A leucine on one of the target's helices lies in the middle of this binding site, a greasy side chain with charged residues scattered around it. The target is an Rrf2 family transcriptional regulator from Bacteroidota, possibly a single domain of it, and the binder is a nanobody. All structures and effects on binding described here are computed, and none has been checked by experiment.

Target sequence: MNARFQIAVHILTLLYHANGEVYSSDFISGSVNANPALIRKELSNLRKHGLIESKEGKTGGYTLSKSAGLITLADIYNAVKPASPLGLAKNQPHPECLVGKQVNKHISVLYQDIDHNITQQLDSITLADFGKKFA

Starting nanobody: QVQLQESGGGLVQAGGSLRLSCAASGRTFSEFDIAWFRQTPGKEREFVAAIKAKDGSILYADSVKGRLTISRGNAKNTVSLQMNVLKPDDTAVYYCAALMLRDGKVYYYWGQGTQVTVSS

Backbone model:
Amino acid sequence: MNARFQIAVHILTLLYHANGEVYSSDFISGSVNANPALIRKELSNLRKHGLIESKEGKTGGYTLSKSAGLITLADIYNAVKPASPLGLAKNQPHPECLVGKQVNKHISVLYQDIDHNITQQLDSITLADFGKKFA
Amino acid sequence: QVQLQESGGGLVQAGGSLRLSCAASGRTFSEFDIAWFRQTPGKEREFVAAIKAKDGSILYADSVKGRLTISRGNAKNTVSLQMNVLKPDDTAVYYCAALMLRDGKVYYYWGQGTQVTVSS
Repeated sequence: MNARFQIAVHILTLLYHANGEVYSSDFISGSVNANPALIRKELSNLRKHGLIESKEGKTGGYTLSKSAGLITLADIYNAVKPASPLGLAKNQPHPECLVGKQVNKHISVLYQDIDHNITQQLDSITLADFGKKFA
Repeated sequence: QVQLQESGGGLVQAGGSLRLSCAASGRTFSEFDIAWFRQTPGKEREFVAAIKAKDGSILYADSVKGRLTISRGNAKNTVSLQMNVLKPDDTAVYYCAALMLRDGKVYYYWGQGTQVTVSS
């Protein structure tokens, strides 16, 4: 299951409520209550996708890279989703099985539609909108 | 590398309308998220509205939803902000911004700003 989405949303919600303060990876790891190495890996990924930035200096750590009103839950989902969110079978159908060939074709189209619908729904929710629920 | 010019600001009575425009020179808007911000004296710039580069999706701050509309202009490299039912609280300098991700850092390219004043 996509635990990374929930973790990424948690990280970004913390940074939203930090209100410009810099939070360390250790503080974030403690709040999320997850493996620090996992959290550092996710922070690196979120920075690569332009959702957070690192700060150097006395209190090194992380902040949001742009206004929470400019970050959607779809941006977060896209930063952490696998290439195929529902997975695809690795097997090839038997070459003589017409049903197997048609199943693969129609499942591919169905999965693309589902991914599109998920993204559309999440694209309507900004981090700012979501974060206000925790005030 | 990219220069932004806002226009369309001015004085308007409460309940009135204004249309702001942002034009880019030097480069096309296609690589940038384009956003409007506003600032009153003594406060930080506040996000107002944006058009995302990736898919053209449009975002609004809660304080302006239903009253302001961001859109692309007819000419390439323009973005407009239609402002309706203006309130005195909307008085601010409005800035157009282009945002670009480079090497894991988001860069802002700001226009000079245009003053909007809403009288009661």

Numbering runs sequentially along each chain, without an antibody scheme. The central leucine is the target's Leu70, and the nanobody's Phe47 (framework) and Leu59 (CDR2) rest against it. The binder's Lys52 pairs with the target's Asp75, and CDR3 lies along the target between Arg47 and Lys66. Each mutant is made from the current lead, the best design so far, and compared with it.

## Mutant 1: G104E

The swap G104E brings a large predicted loss. The binder's Gly104, in CDR3, only grazes the target's Arg47 and Ile52. A glutamate might be expected to pair with that arginine, but the mutant cannot be placed reliably on the target, so there are no new contacts to explain the result. The starting design remains the lead.

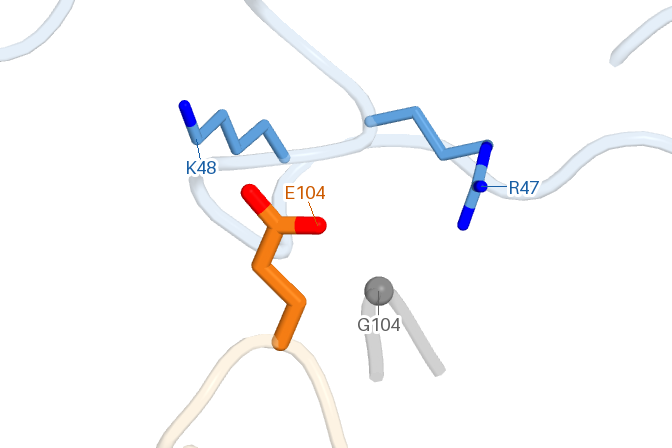
G104E laid onto the lead's pose near Arg47 and Lys48, with the old residue in gray, the new one in orange and the target's residues in blue. Each close-up shows one of several predicted models, with close polar atoms joined by dashes; only those that persist from model to model count as bonds in the text.

## Mutant 2: D55N

D55N gives a predicted gain. The binder's Asp55, in CDR2, sits close to the target's Asp123, putting like charges together. Asparagine is nearly the same size but neutral, and its amide donates a hydrogen bond to Asp123. Trading repulsion for attraction probably accounts for the improvement, and this mutant becomes the current lead.

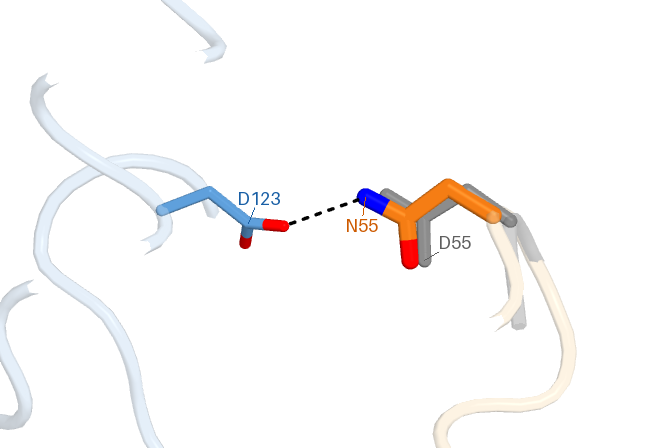
D55N beside the target's Asp123.

## Mutant 3: G104E

On the lead carrying Asn55, G104E produces a large predicted loss. Here the binder's glycine brushes the target's Arg47, Lys48 and Ile52, and the glutamate version again has no dependable binding arrangement. The improvement in CDR2 does not rescue this swap, which is dropped.

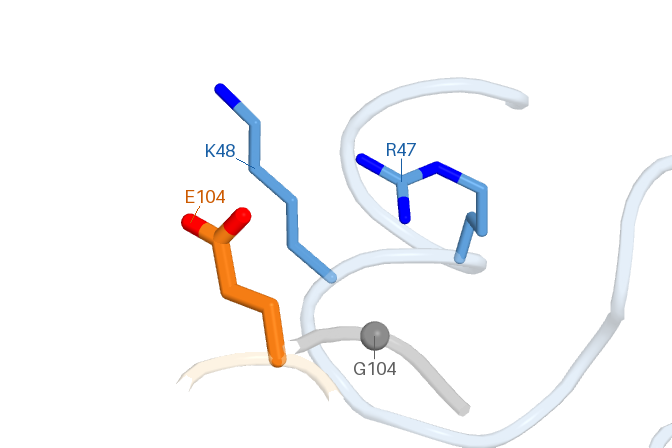
G104E superimposed on the lead's pose, with the target's Arg47 and Lys48.

## Mutant 4: L59S

With L59S, the predicted loss is large. The binder's Leu59 lies against the target's Leu70 and Thr72. Serine gives up that packing and instead hydrogen bonds to the backbone of the target's Gly69. A small polar group seems a poor substitute for leucine's nonpolar surface, even when it finds a partner. Leu59 stays.

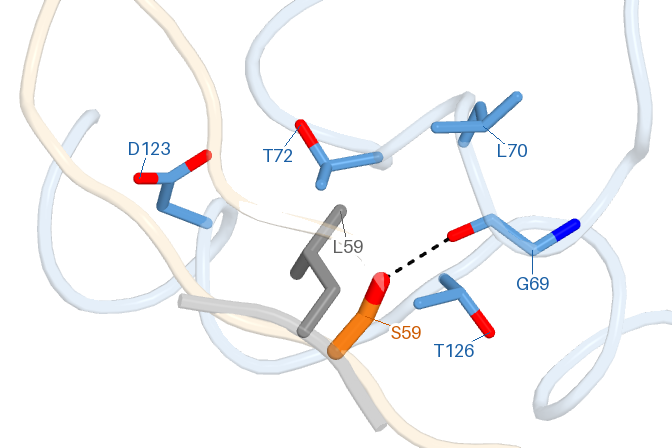
L59S among the target's Gly69, Leu70, Thr72, Asp123 and Thr126.

## Mutant 5: L101Y, V106T, Y108T

Together, the CDR3 swaps L101Y, V106T and Y108T result in a predicted loss. The binder's Leu101 covers the target's His49 and Gly50, whereas tyrosine keeps Gly50 and hydrogen bonds to the backbone of Arg47. The binder's Val106 touches the target's Gly50 and Ser65. Threonine keeps Ser65, bonds to its backbone, and uses its own backbone to bond to Glu53. The binder's Tyr108 skims the target's Ser65 to Ser67 and Leu70, while threonine there holds no steady contact.

Elsewhere, the binder's Leu99 shifts from the target's Lys66 to Leu70, and its Phe37 meets Ser67. The new hydrogen bonds may not repay the packing lost and the cost of taking polar groups out of water, but no single swap can be blamed. None is kept.

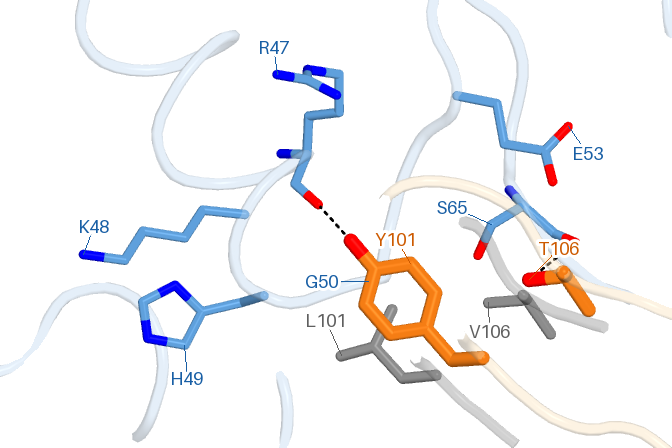
L101Y and V106T near the target's Arg47 to Gly50, Glu53 and Ser65.

## Mutant 6: A35V, L101K, Y108R

A large predicted loss follows A35V, L101K and Y108R. In the lead, the binder's Ala35 (CDR1) is just within reach of the target's Leu70, Leu101 covers His49 and Gly50, and Tyr108 passes Lys66. The mutant yields no trustworthy complex. Adding positive charges near the target's Arg47, Lys48 and Lys66 could be unfavorable, though the valine's effect cannot be separated out. The lead is unchanged.

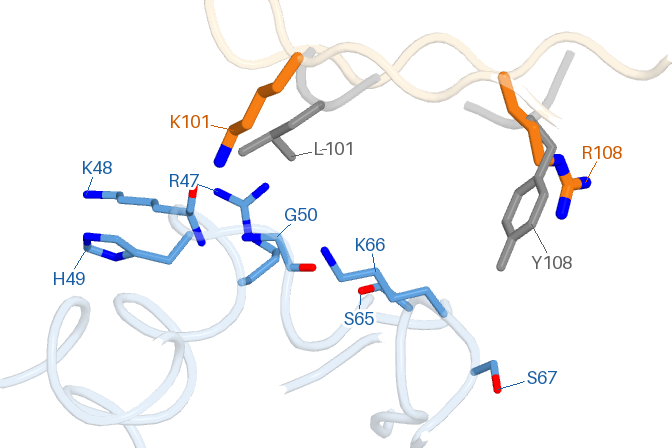
L101K and Y108R laid onto the lead's pose, beside the target's Arg47 to Gly50 and Ser65 to Ser67.

## Mutant 7: K52W, G104Y, Y108E

Combining K52W, G104Y and Y108E ends in a large predicted loss. The binder's Lys52, although near the target's like-charged Lys66, forms a salt bridge with Asp75 and a hydrogen bond to the backbone of Leu70. Tryptophan cannot make that salt bridge and is much bulkier, while the other swaps replace residues in only light contact. Losing the lysine is a plausible cause, but with three swaps and no reliable model it remains a guess. All are discarded.

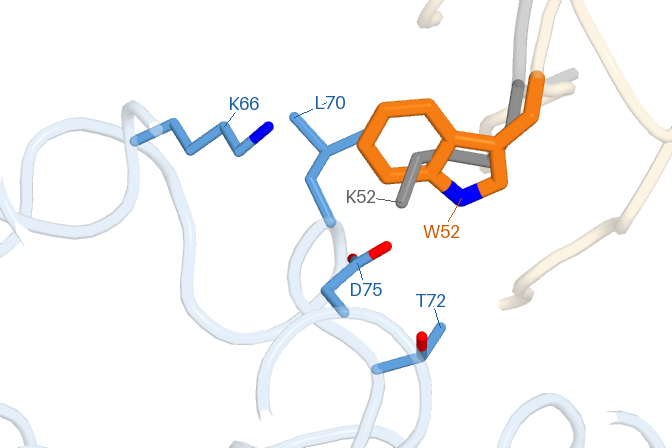
K52W placed on the lead's pose, with the target's Lys66, Leu70, Thr72 and Asp75.

## Mutant 8: S57R

S57R yields a predicted gain. The binder's Ser57, in CDR2, hydrogen bonds to the target's Asp123. Arginine forms a salt bridge with that aspartate, lies against it and bonds to its backbone. A long, positive side chain appears to suit this acidic spot, much as removing the neighboring negative charge did. The current lead now carries Asn55 and Arg57.

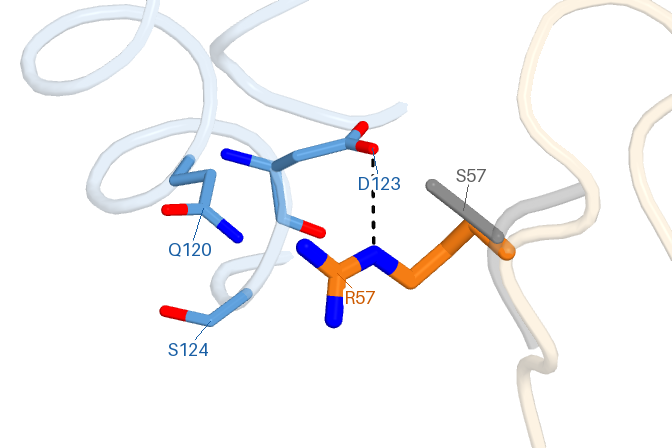
S57R with the target's Gln120, Asp123 and Ser124.

## Mutant 9: G104E

Made on the lead with both CDR2 swaps, G104E comes out as a large predicted loss. The binder's glycine is in faint contact with the target's Arg47 and Lys48, and the mutant again fails to settle into a credible complex. Opposite charges nearby are evidently not enough in this background, so Gly104 stays.

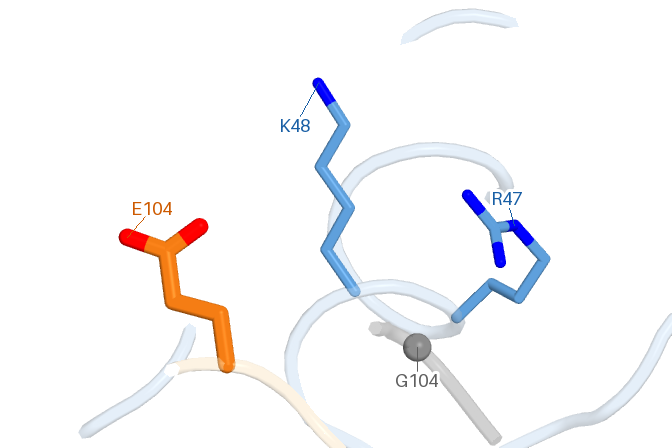
G104E overlaid on the lead's pose, next to the target's Arg47 and Lys48.

## Mutant 10: Y108F

The outcome of Y108F is a large predicted loss. The binder's Tyr108 only skims the target's Ser65, Lys66 and Ser67, and phenylalanine differs only in lacking the hydroxyl, yet the mutant's placement becomes uncertain. The contacts do not explain so large an effect, although a polar group on this ring may matter. The swap is not kept.

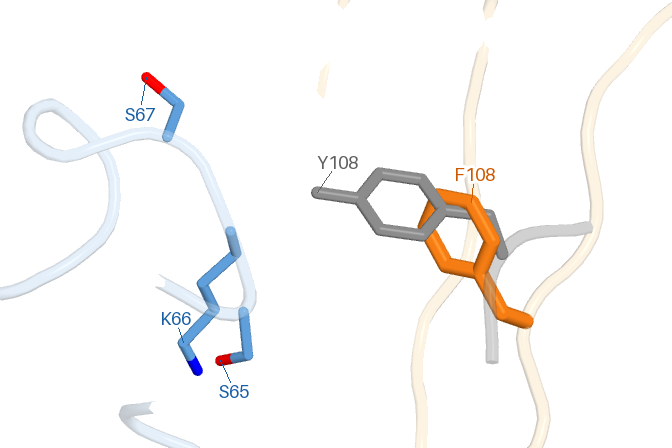
Y108F laid onto the lead's pose by the target's Ser65, Lys66 and Ser67.

## Mutant 11: G104A

G104A leaves predicted binding about the same. Where the binder's glycine grazes the target's Arg47 and Lys48, alanine sets its methyl group against Arg47, and the binder's Ala35 also closes on the target's Leu70. Position 104 therefore seems able to hold a side chain, but without a gain the lead stands.

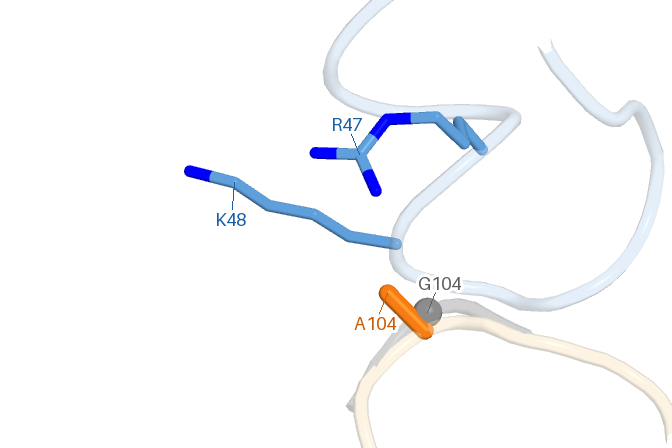
G104A beside the target's Arg47 and Lys48.

## Mutant 12: L101F

L101F makes no real difference to predicted binding. Phenylalanine covers the target's His49 and Gly50, as leucine does, and extends to Lys48. The binder's Ala35 gains the target's Leu70, its Phe37 takes over Ser67 from Phe47, and its Val106 loses Gly50. These changes may roughly cancel, suggesting that either nonpolar residue serves. Leu101 is retained.

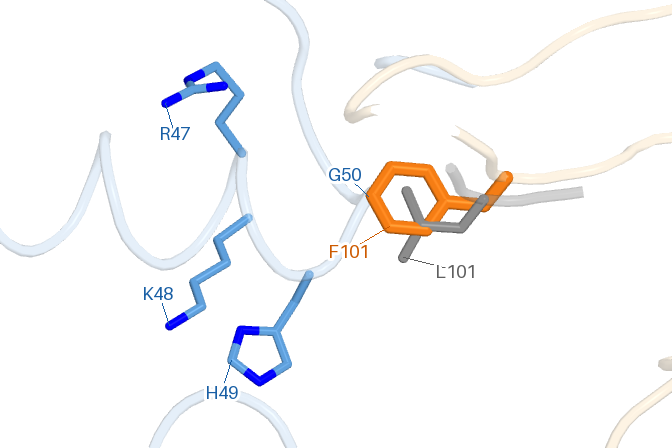
L101F against the target's Arg47, Lys48, His49 and Gly50.

## Mutant 13: L59A

L59A causes a large predicted loss. Alanine removes most of the side chain that the binder lays on the target's Leu70 and Thr72, and no convincing complex emerges. Since alanine is nonpolar and fares badly just as serine does, the missing bulk is the likely problem in both. The lead keeps its leucine.

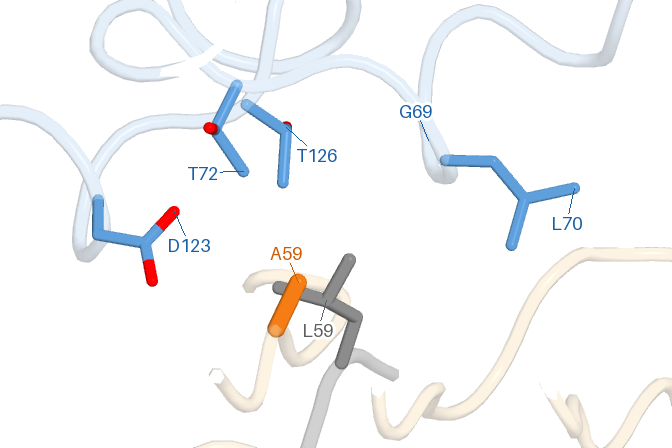
L59A with the target's Gly69, Leu70, Thr72, Asp123 and Thr126.

## Mutant 14: L99V, L101P, Y108R

For L99V, L101P and Y108R together, the result is a large predicted loss. Valine shortens the binder side chain resting on the target's Lys66, proline constrains the backbone over His49 and Gly50, and arginine brings positive charge near Lys66. Any of these could unsettle CDR3, and the model is too uncertain to say which. None is carried forward.

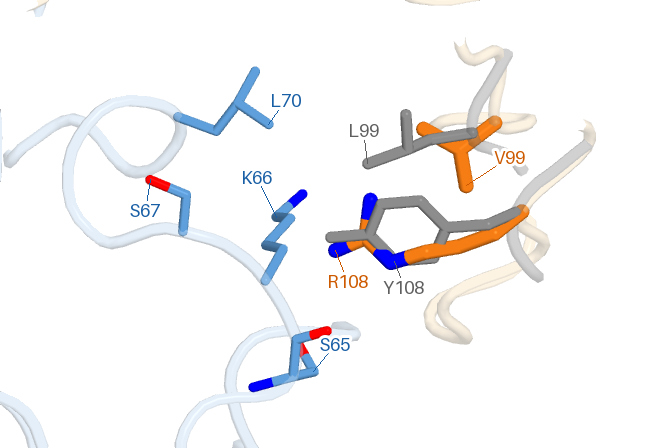
L99V and Y108R superimposed on the lead's pose, near the target's Ser65 to Ser67 and Leu70.

## Mutant 15: L99I

Predicted binding is essentially unchanged by L99I. The binder's Leu99 leans on the target's Lys66, whereas isoleucine only brushes Leu70, and the binder's Ala50 loses its own contact with Leu70. The leucine's packing against Lys66 thus appears dispensable. The current lead stays as it is.

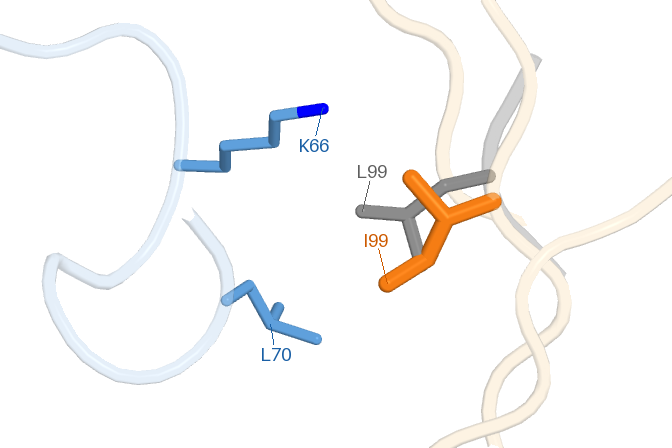
L99I near the target's Lys66 and Leu70.

## Mutant 16: L59Y, G104D, Y108L

The swaps L59Y, G104D and Y108L add up to a large predicted loss. Tyrosine puts a larger ring where the binder's leucine fits the target's Leu70 and Thr72. Aspartate adds a charge near the target's Arg47 and Lys48, and leucine replaces the ring beside Ser65 to Ser67. No reliable complex results, and since single swaps at each of these positions have also done badly, the cause is unresolved. The set is dropped.

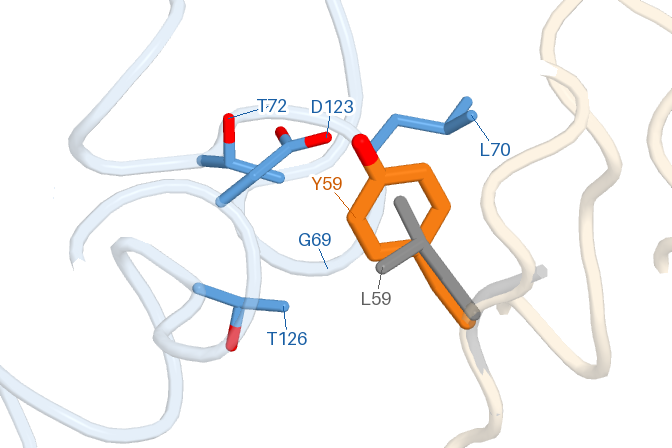
L59Y laid onto the lead's pose among the target's Gly69, Leu70, Thr72, Asp123 and Thr126.

## Mutant 17: D103L

D103L is neutral for predicted binding. The backbone of the binder's Asp103 bonds to the target's Arg47 in the starting design, but in the current lead this CDR3 residue only grazes it, as does leucine. Tolerance of such different chemistry suggests that the side chain contributes little. Asp103 remains.

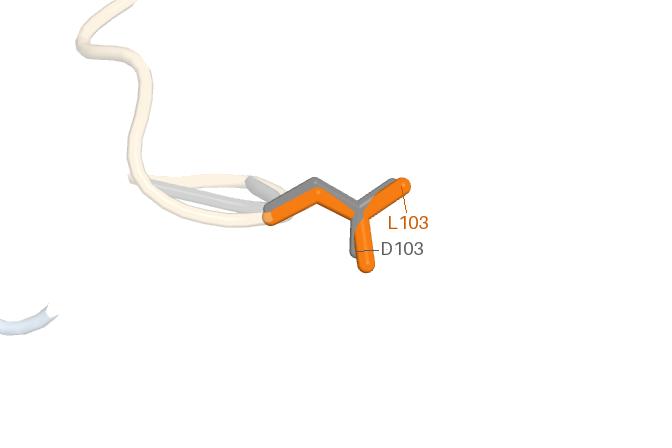
D103L, with no target residue close enough to be drawn.

## Mutant 18: L99I, G104E, Y108H

L99I, G104E and Y108H together bring a predicted gain. The binder's Glu104 forms a salt bridge with the target's Arg47 and lies along Lys48, both of which glycine only grazed. His108 presses against the target's Lys66, which tyrosine only skimmed, while Ile99 eases away from it and lightly touches Leu70. The binder's Ala35, Phe37 and Leu59 also gain contact with the target's Leu70, Ser67 and Thr126, respectively.

On this same lead, G104E alone is a large predicted loss and L99I alone is neutral, while Y108H is never tried alone. The new neighbors may let CDR3 sit so that the glutamate reaches its partner, but the credit belongs to the combination. This mutant becomes the lead.

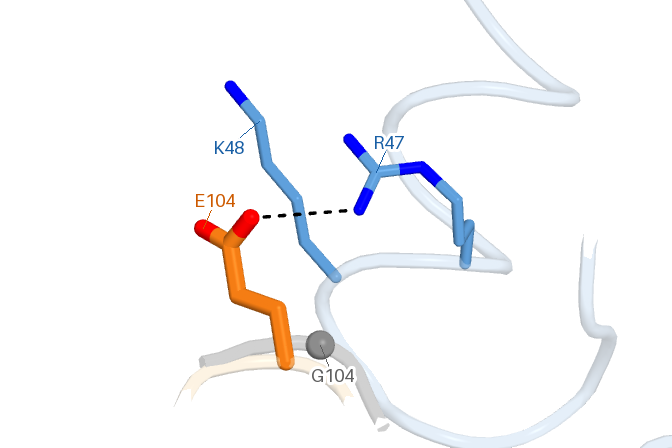
G104E with the target's Arg47 and Lys48.

## What this target wants from a binder

The best design overall is mutant 18, carrying D55N, S57R, L99I, G104E and Y108H. Its modeled interface is confident, and it shows a large predicted gain over the start.

Final nanobody: QVQLQESGGGLVQAGGSLRLSCAASGRTFSEFDIAWFRQTPGKEREFVAAIKAKNGRILYADSVKGRLTISRGNAKNTVSLQMNVLKPDDTAVYYCAAIMLRDEKVYHYWGQGTQVTVSS

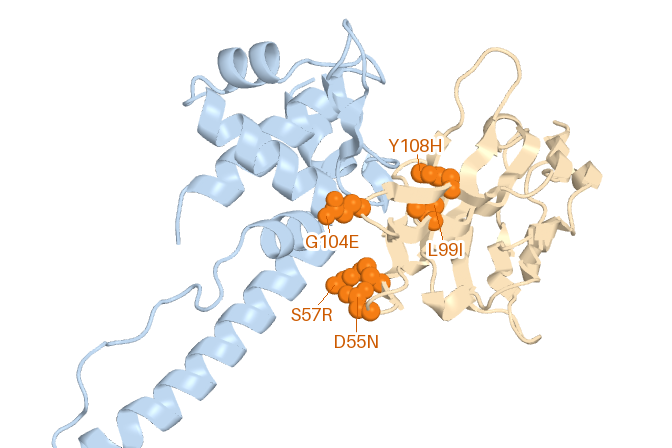
The final complex, with the target in pale blue, the binder in pale orange and the side chains that differ from the start as orange spheres.

The predictions favor nonpolar cover for the target's Leu70, supplied by the binder's Ala35, Phe47, Ala50 and Leu59. The evidence is strongest for leucine at 59, where shrinking the side chain brings large predicted losses. At the target's Asp123, they favor a neutral hydrogen bond donor at binder position 55 and an arginine at 57, so an acid there is best avoided. The binder's Lys52 and Asp62 keep salt bridges with the target's Asp75 and Lys132, though neither is tested by a single swap.

In CDR3, the models favor leucine or phenylalanine at 101 over the target's His49 and Gly50, with Val106 alongside. Leucine or isoleucine serves at 99, and 103 appears tolerant. Glutamate at 104 suits the target's Arg47 and Lys48, but is favored only in the company of Ile99 and His108. The predictions argue against adding that glutamate alone, against phenylalanine at 108, and against the combinations that put positive charge near the target's basic residues or trade CDR3 packing for hydrogen bonds.